The target is an ANTAR domain-containing protein from Xanthomonas arboricola.

Target sequence: MRVLLVNDTEKPIGELRQALTCAGYAAVGAGVAAYVVDGLALARLAPIVQVALARFAQESNMRKRLDDVQQALQDRKLSDRAKGLLMEKRGLSEADAYAALRQQAMKQGVKLAEVARRIVAMAELLG

Starting nanobody binder, numbered sequentially along the chain: DVQLQASGGGSVQAGGSLRLSCVASQNISDLWGMGWYRQVPGSQRERVALIGRATIQYAGSVEGRFTISRDNAKNSIYLQMNNLKPEDSAVYYCRANGWLPYWGQGTQVTVSS

The predicted pose of the binder on its target:
């Protein structure tokens, strides 16, 4: 099934093409505009475009949320590794290791995971 | 750069008490923790006590007899050592933990039978 791509000043044509492809339509372009060539009635175009855009937005939001969760997991793993290094190399308790990470993050003006990354990078010097 | 000056060592008979002091050249409230280590000749330094921001830790051999404390206004930590035993004889070192670790010079503690 082919769908007409129309220049819309509110959305790039590239995003519309991707949304329609994700919804199972073949987008056919000619120059700055694409045409529906497979007999789709023009009066039915608006609801098809609305469903395609909604599905694309939903998938994009879900992928963004997945990426955020994966980043949070990686940040937690890095912080746990840094905590373990501080406990092993500096003898700090678990509570004091986290306090050190938090204090250093405030002092350096960066996120706790960035301090953790720096501590892991300097692990040989923690002794 | 943090400089540490340890003092208060000396000789005492078994069962006696000593109080060690360690003065830092910088504000100790910014440190991750400070502590006392001890070393006898031919052995590795062992941790005796560590005072962190949230917790205090002691070696099992000194728990109940030694007390570490901190005075931020004087940039100092202390080690009150009670009921001393001959096996507590060692050179005692102060250590500060921050982004870099720092060591003080040792102070000798000798406990005679």
């Amino acid at each position: 099934m082919r769908v007409l791509l129309v220049n819309d000043t509110e959305k790039p044509i590239g995003e519309l093409r991707q949304a329609l492809t994700c919804a199972g339509y073949a987008a056919v372009g000619a120059g700055v505009a694409a045409y529906v060539v497979d007999g789709l009635a023009l009066a039915r175009l608006a609801p098809i475009v609305q469903v395609a855009l909604a599905r694309f937005a939903q998938e994009s939001n879900m992928r963004k949320r997945l990426d955020d969760v994966q980043q949070a997991l990686q940040d937690r793993k890095l912080s746990d590794r840094a905590k373990g290094l501080l406990m092993e190399k500096r003898g700090l308790s678990e509570a004091d290791a986290y306090a050190a990470l938090r204090q250093q993050a405030m002092k350096q003006g960066v996120k706790l995971a960035e301090v953790a990354r720096r501590i892991v990078a300097m692990a040989e010097l923690l002794g | 750069d943090v400089q540490l000056q340890a003092s208060g060592g000396g000789s005492v008979q078994a069962g006696g008490s000593l109080r060690l002091s360690c003065v830092a050249s910088q504000n100790i409230s910014d440190l991750w923790g400070m502590g006392w280590y001890r070393q006898v000749p031919g052995s590795q330094r062992e941790r005796v006590a560590l005072i962190g921001r949230a917790t205090i830790q002691y070696a099992g051999s000194v728990e109940g007899r030694f007390t570490i404390s901190r005075d931020n206004a004087k940039n100092s930590i202390y080690l009150q050592m009670n009921n001393l035993k001959p096996e507590d004889s060692a050179v005692y070192y102060c250590r500060a933990n921050g982004w870099l670790p720092y060591w003080g010079q040792g102070t000798q503690v000798t406990v005679s039978s």

All structures and outcomes here are computed rather than measured, and real binding may differ.

## Round 1

Gly52Glu + Thr55Ile + Gly98Asn leaves the nanobody a much weaker predicted binder than the start, with no reliable placement on the target. In the starting design, CDR2 residue Thr55 hydrogen-bonds to target Ser93 and Asp96, which an isoleucine side chain cannot do. Glu52 may also bring unwelcome negative charge near Asp96, while Asn98 stiffens CDR3 where its backbone bonds to target Arg90. Any of these could be responsible.

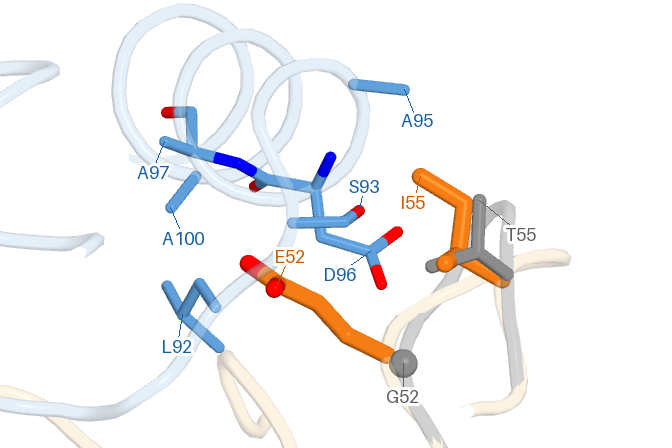
Thr55Ile and Gly52Glu overlaid on the earlier pose near target Ser93 and Asp96, with old side chains gray, new ones orange and target residues blue. Here and below, any dashes link polar atoms that lie close in one sampled model; the text follows the consensus of the predictions, so the two can differ.

## Round 2

The predicted effect of Ser29Lys + Asp30Ser + Asn97Ala on binding is strongly negative, and the complex becomes uncertain. Before the change, Ser29 in CDR1 grazes target Gln103, the Asp30 backbone bonds to it, and Asn97 in CDR3 rests against target Arg90. Alanine may offer Arg90 too little, and the added positive charge may suit this partly basic surface poorly.

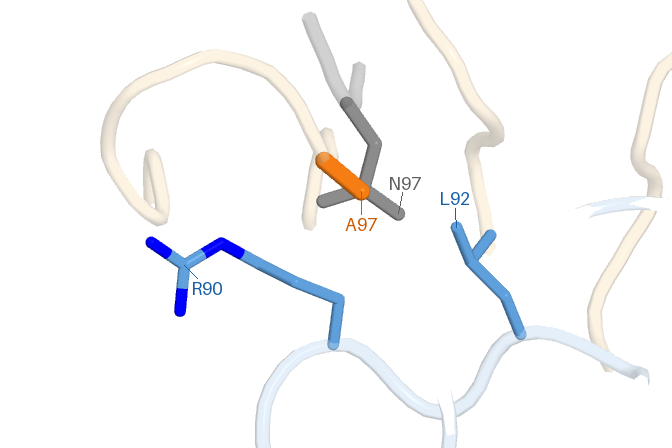
Asn97Ala beside target Arg90 and Leu92.

## Round 3

With Pro101Val, predicted binding moves upward, and the change is kept. This CDR3 position lies against target Arg90 both before and after. Elsewhere, binder Asp30 trades its backbone bond to target Gln103 for a salt bridge with Lys107, while binder Trp32 and Thr55 lose some packing. Removing proline's ring may let the loop settle differently, though the local contacts do not explain the gain.

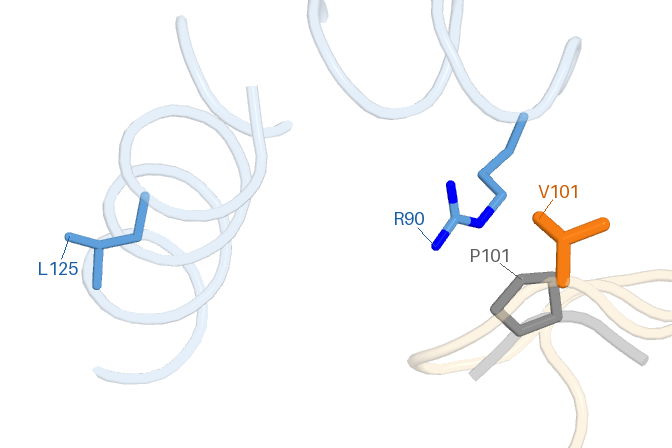
Pro101Val beside target Arg90 and Leu125.

## Round 4

Here Gly98Tyr is examined. It enhances predicted binding and joins Val101 in the best design so far. Tyrosine preserves glycine's backbone hydrogen bond to target Arg90, lies against Gln104, and hydrogen-bonds to Gln104 and Lys107. A ring with a polar tip seems well suited to these long polar side chains. Binder Leu50 also gains contact with target Leu92, although binder Asn97 loses a bond to the Arg90 backbone and binder Arg95 comes close to Arg90's like charge.

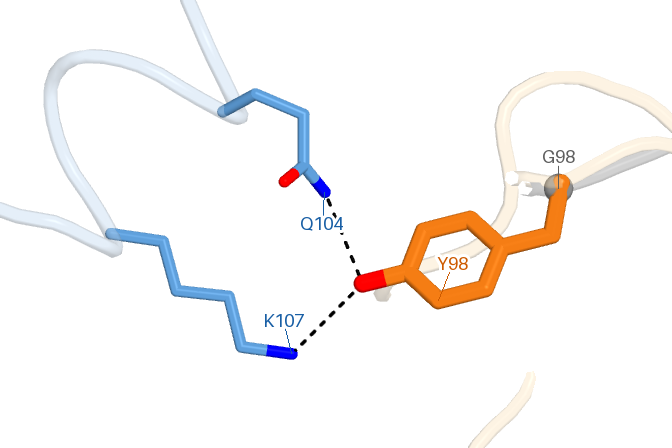
Gly98Tyr with target Gln104 and Lys107.

## Round 5

The outcome of Asp30Ser + Gly52Ala + Leu100Gln is a large predicted loss of binding, with no dependable docking. Serine cannot keep Asp30's salt bridge to target Lys107. Gly52 and Leu100 only brush target Asp96 and Arg90, respectively, but even a methyl group at 52 could disturb a loop that relies on glycine's small size or flexibility.

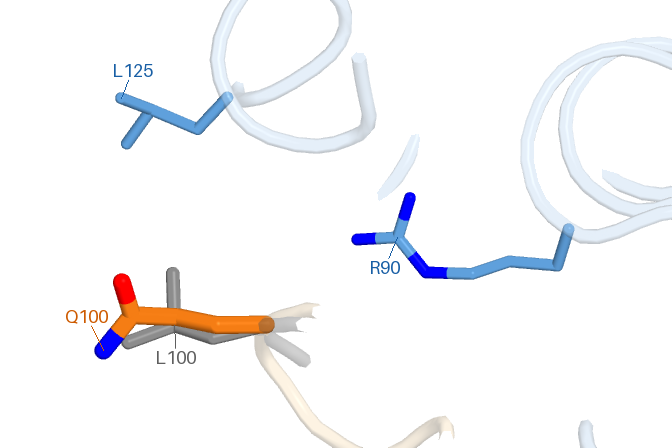
Leu100Gln overlaid on the earlier pose near target Arg90 and Leu125.

## Round 6

The Leu100Gln mutant should bind about as avidly as the best design so far, and it is not kept. Both side chains make only glancing contact with target Arg90. Since glutamine alone is tolerated at this CDR3 position, the previous loss probably involves Asp30Ser, Gly52Ala or the combination.

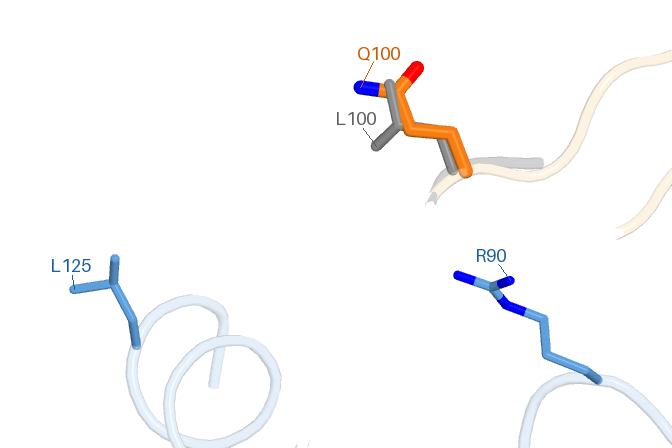
Leu100Gln near target Arg90 and Leu125.

## Round 7

Asp30Trp + Leu50Met + Leu100Val leaves the nanobody about as good a predicted binder, and the set is dropped. Trp30 replaces the salt bridge with packing against target Lys107 and a backbone bond to Gln103. Met50 loses leucine's contact with target Leu92, and Val100 stays peripheral. Binder Trp32 shifts from target Ile119 toward Arg90, Leu92 and Gln103. Gains and losses may cancel, but the salt bridge appears replaceable.

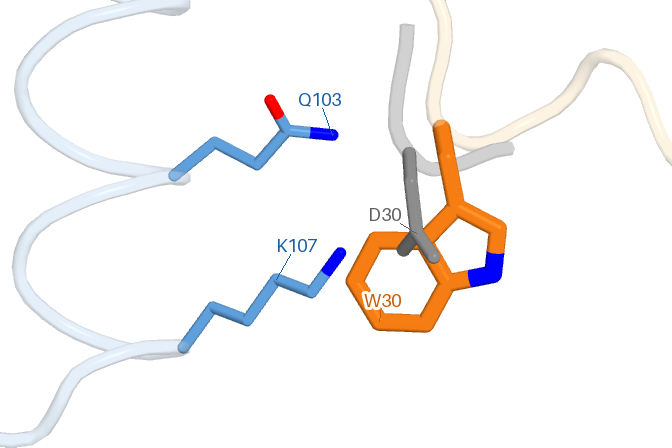
Asp30Trp with target Gln103 and Lys107.

## Round 8

The effect of Trp32Leu + Gly52Leu + Tyr98Leu on predicted binding is sharply negative, and the model finds no convincing complex. Trp32 in CDR1 normally covers target Leu86, Ala100, Gln104 and Ile119, a broad patch for leucine to fill. Leu98 cannot reproduce tyrosine's side-chain bonds to Gln104 and Lys107, and Leu52 adds bulk near Asp96. Their separate costs are unknown.

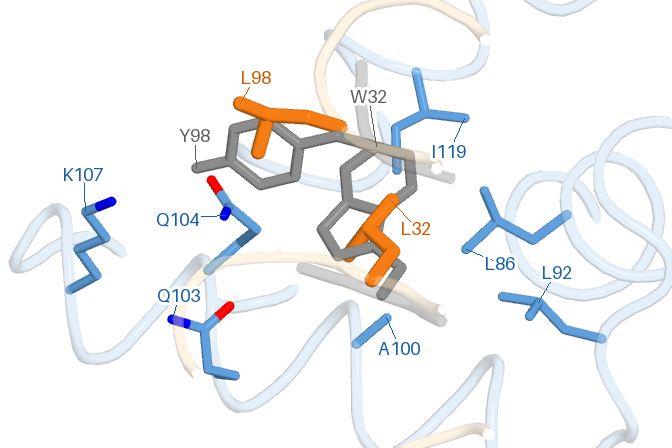
Trp32Leu and Tyr98Leu overlaid on the earlier pose, with target Leu86, Ala100, Gln104, Lys107 and Ile119.

## Round 9

For Arg53Phe + Ala54Thr + Asn97Asp, the direction of predicted binding is upward, and all three are carried forward. In CDR2, Arg53 touches target Ala99 and Gln103, whereas Phe53 also covers Asp96 and Ala100 and bonds to Asp96 through its backbone. The small alanines plausibly leave room for a flat ring. Thr54 gives up contact with target Ala95 but adds a side-chain hydrogen bond to Asp96.

In CDR3, Asp97 stays against target Arg90 and now forms a salt bridge with it. Binder Asp30 also regains its backbone bond to target Gln103. Each change looks chemically suitable, but none can be credited alone.

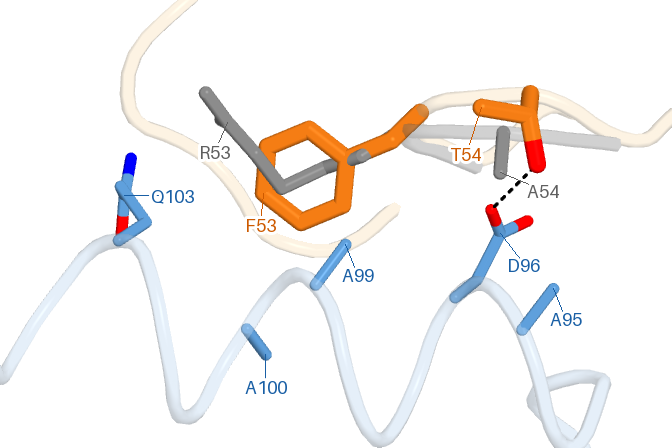
Arg53Phe and Ala54Thr with target Ala95, Asp96, Ala99, Ala100 and Gln103.

## Round 10

Next comes Leu100Phe, which leaves predicted binding essentially unaffected and is not adopted. Leucine only skims target Arg90 and Met122, while phenylalanine settles against Met122. Extra hydrophobic contact at this edge seems to earn little.

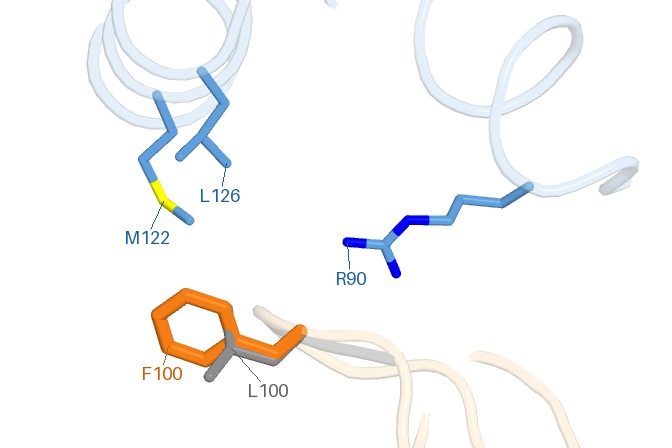
Leu100Phe near target Arg90, Met122 and Leu126.

## Round 11

The outcome of Asp97Glu is no real change in predicted binding, so Asp97 stays. Glutamate keeps both the packing and the salt bridge with target Arg90. Binder Arg95 moves away from that like charge, but binder Tyr98 loses its packing against target Gln104. Either acid appears able to reach Arg90.

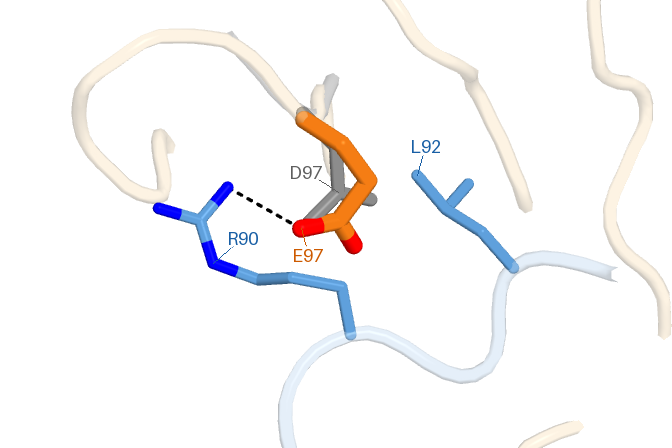
Asp97Glu with target Arg90 and Leu92.

## Round 12

The Leu31Asn + Thr54Tyr + Gln57Val mutant should bind far less avidly than the best design so far, and its position on the target is unresolved. Tyrosine may be too long to replace Thr54's bond to target Asp96. Valine cannot make Gln57's side-chain bond from CDR2 to the target Gly91 backbone. Leu31 has little contact with target Gln103 but could help shape CDR1.

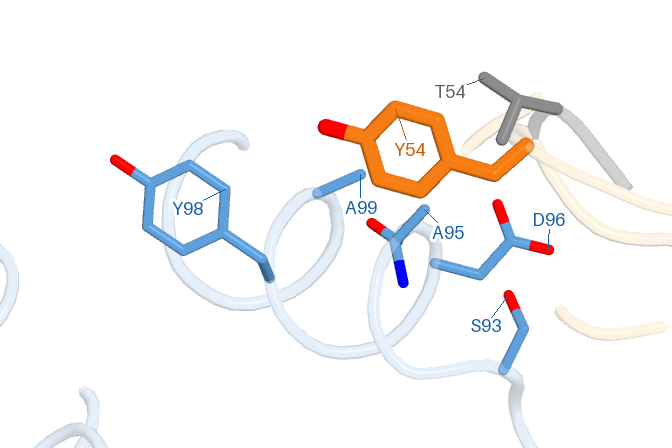
Thr54Tyr overlaid on the earlier pose near target Ser93, Ala95 and Asp96.

## Round 13

Leu50Ser leaves predicted binding about as good as before and is not retained. Serine loses the contact with target Leu92, binder Thr55 loses a bond to target Asp96, and binder Asp97 loses packing against Arg90. Meanwhile, binder Arg95 exchanges its like-charge approach to Arg90 for a bond to that residue's backbone. This may compensate, and Leu50 seems dispensable.

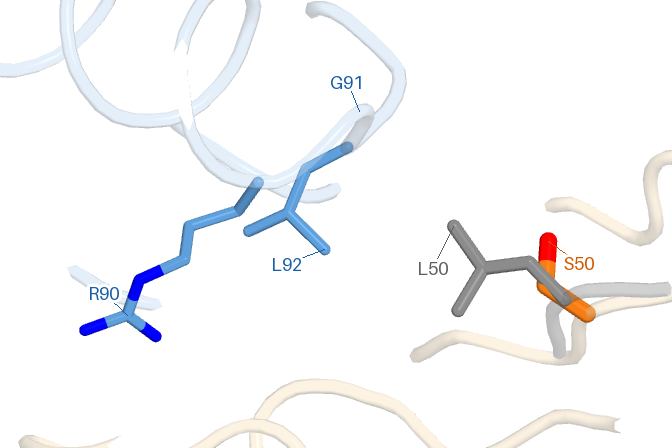
Leu50Ser near target Arg90, Gly91 and Leu92.

## Round 14

The expected effect of Gly52Tyr + Thr54Asn + Tyr98Gln on binding is strongly negative, with no trustworthy binding arrangement. Asn54 and Gln98 can still form hydrogen bonds, but may miss the geometry of Thr54 at target Asp96 and Tyr98 at Gln104 and Lys107. Tyr52 could also crowd CDR2. Each replacement of Gly52 accompanies a large loss, though always alongside other changes.

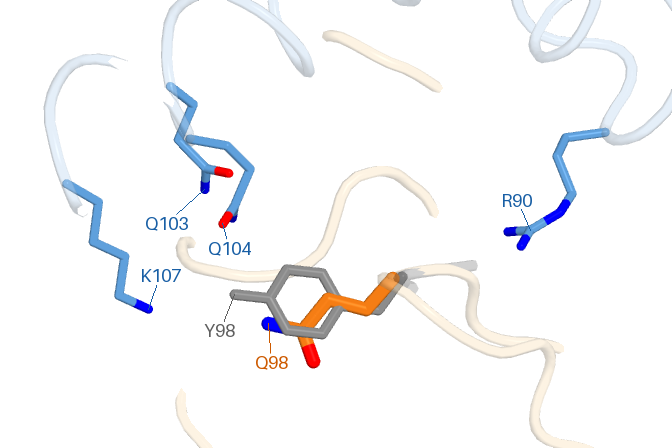
Tyr98Gln overlaid on the earlier pose with target Arg90, Gln103, Gln104 and Lys107.

## Round 15

With Asp30Tyr, predicted binding shows no clear movement, and Asp30 stays. Tyrosine loses the salt bridge to target Lys107 but preserves the backbone bond to Gln103. The charge pair therefore looks optional, and its loss alone is unlikely to explain the Asp30Ser variants.

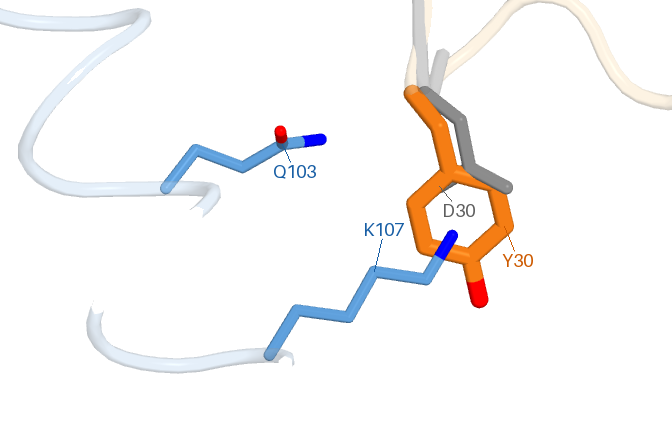
Asp30Tyr with target Gln103 and Lys107.

## Round 16

Here the change is Ser29Arg. Predicted binding is largely unaffected, and it is not kept. Arginine, like serine, only grazes target Gln103. Positive charge is thus tolerated here, which weakens the case against Ser29Lys in round 2.

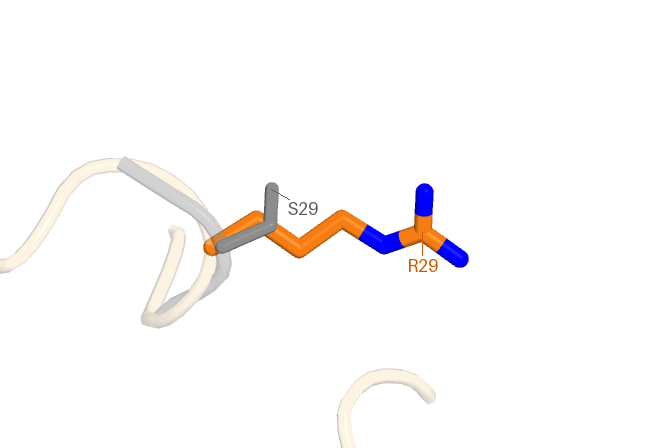
Ser29Arg, with no target residue close enough to be drawn.

## What the target wants

The best design overall comes from round 9 and carries Arg53Phe + Ala54Thr + Asn97Asp + Gly98Tyr + Pro101Val. It is predicted to bind far better than the start, with a confidently modelled interface.

Final sequence: DVQLQASGGGSVQAGGSLRLSCVASQNISDLWGMGWYRQVPGSQRERVALIGFTTIQYAGSVEGRFTISRDNAKNSIYLQMNNLKPEDSAVYYCRADYWLVYWGQGTQVTVSS

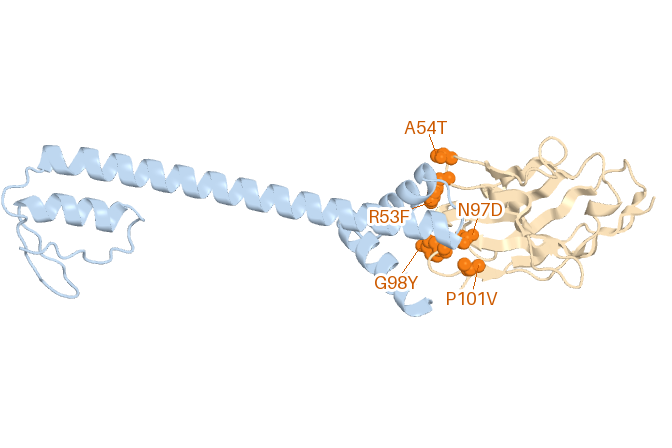
The final complex, with the target pale blue, the binder pale orange and side chains that differ from the start as orange spheres.

The predictions favor aromatic binder residues against the target's helices: Trp32 over Leu86, Ala100 and Gln104, Phe53 over Ala99 and Ala100, and Tyr98 reaching Gln104 and Lys107. Binder Trp99, never varied, lies against target Gln104, Val115, Arg118 and Ile119. Only Tyr98 and Val101 show gains in isolation.

Polar contacts complete the modelled interface. Small hydroxyl side chains at binder 54 and 55 suit target Asp96, with Thr55 also reaching Ser93, while binder Arg47 and Gln57 bond to the Gly91 backbone. Target Arg90 takes either acid at binder 97, valine at 101 and backbone bonds from 98 and 99.

Binder positions 29, 30, 50 and 100 accept some substitutions without predicted gain. The predictions argue against replacing Gly52, shrinking Trp32, putting serine at 30 or stripping the hydrogen-bonding groups from 55, 57 and 98, though each of these warnings rests on combined changes.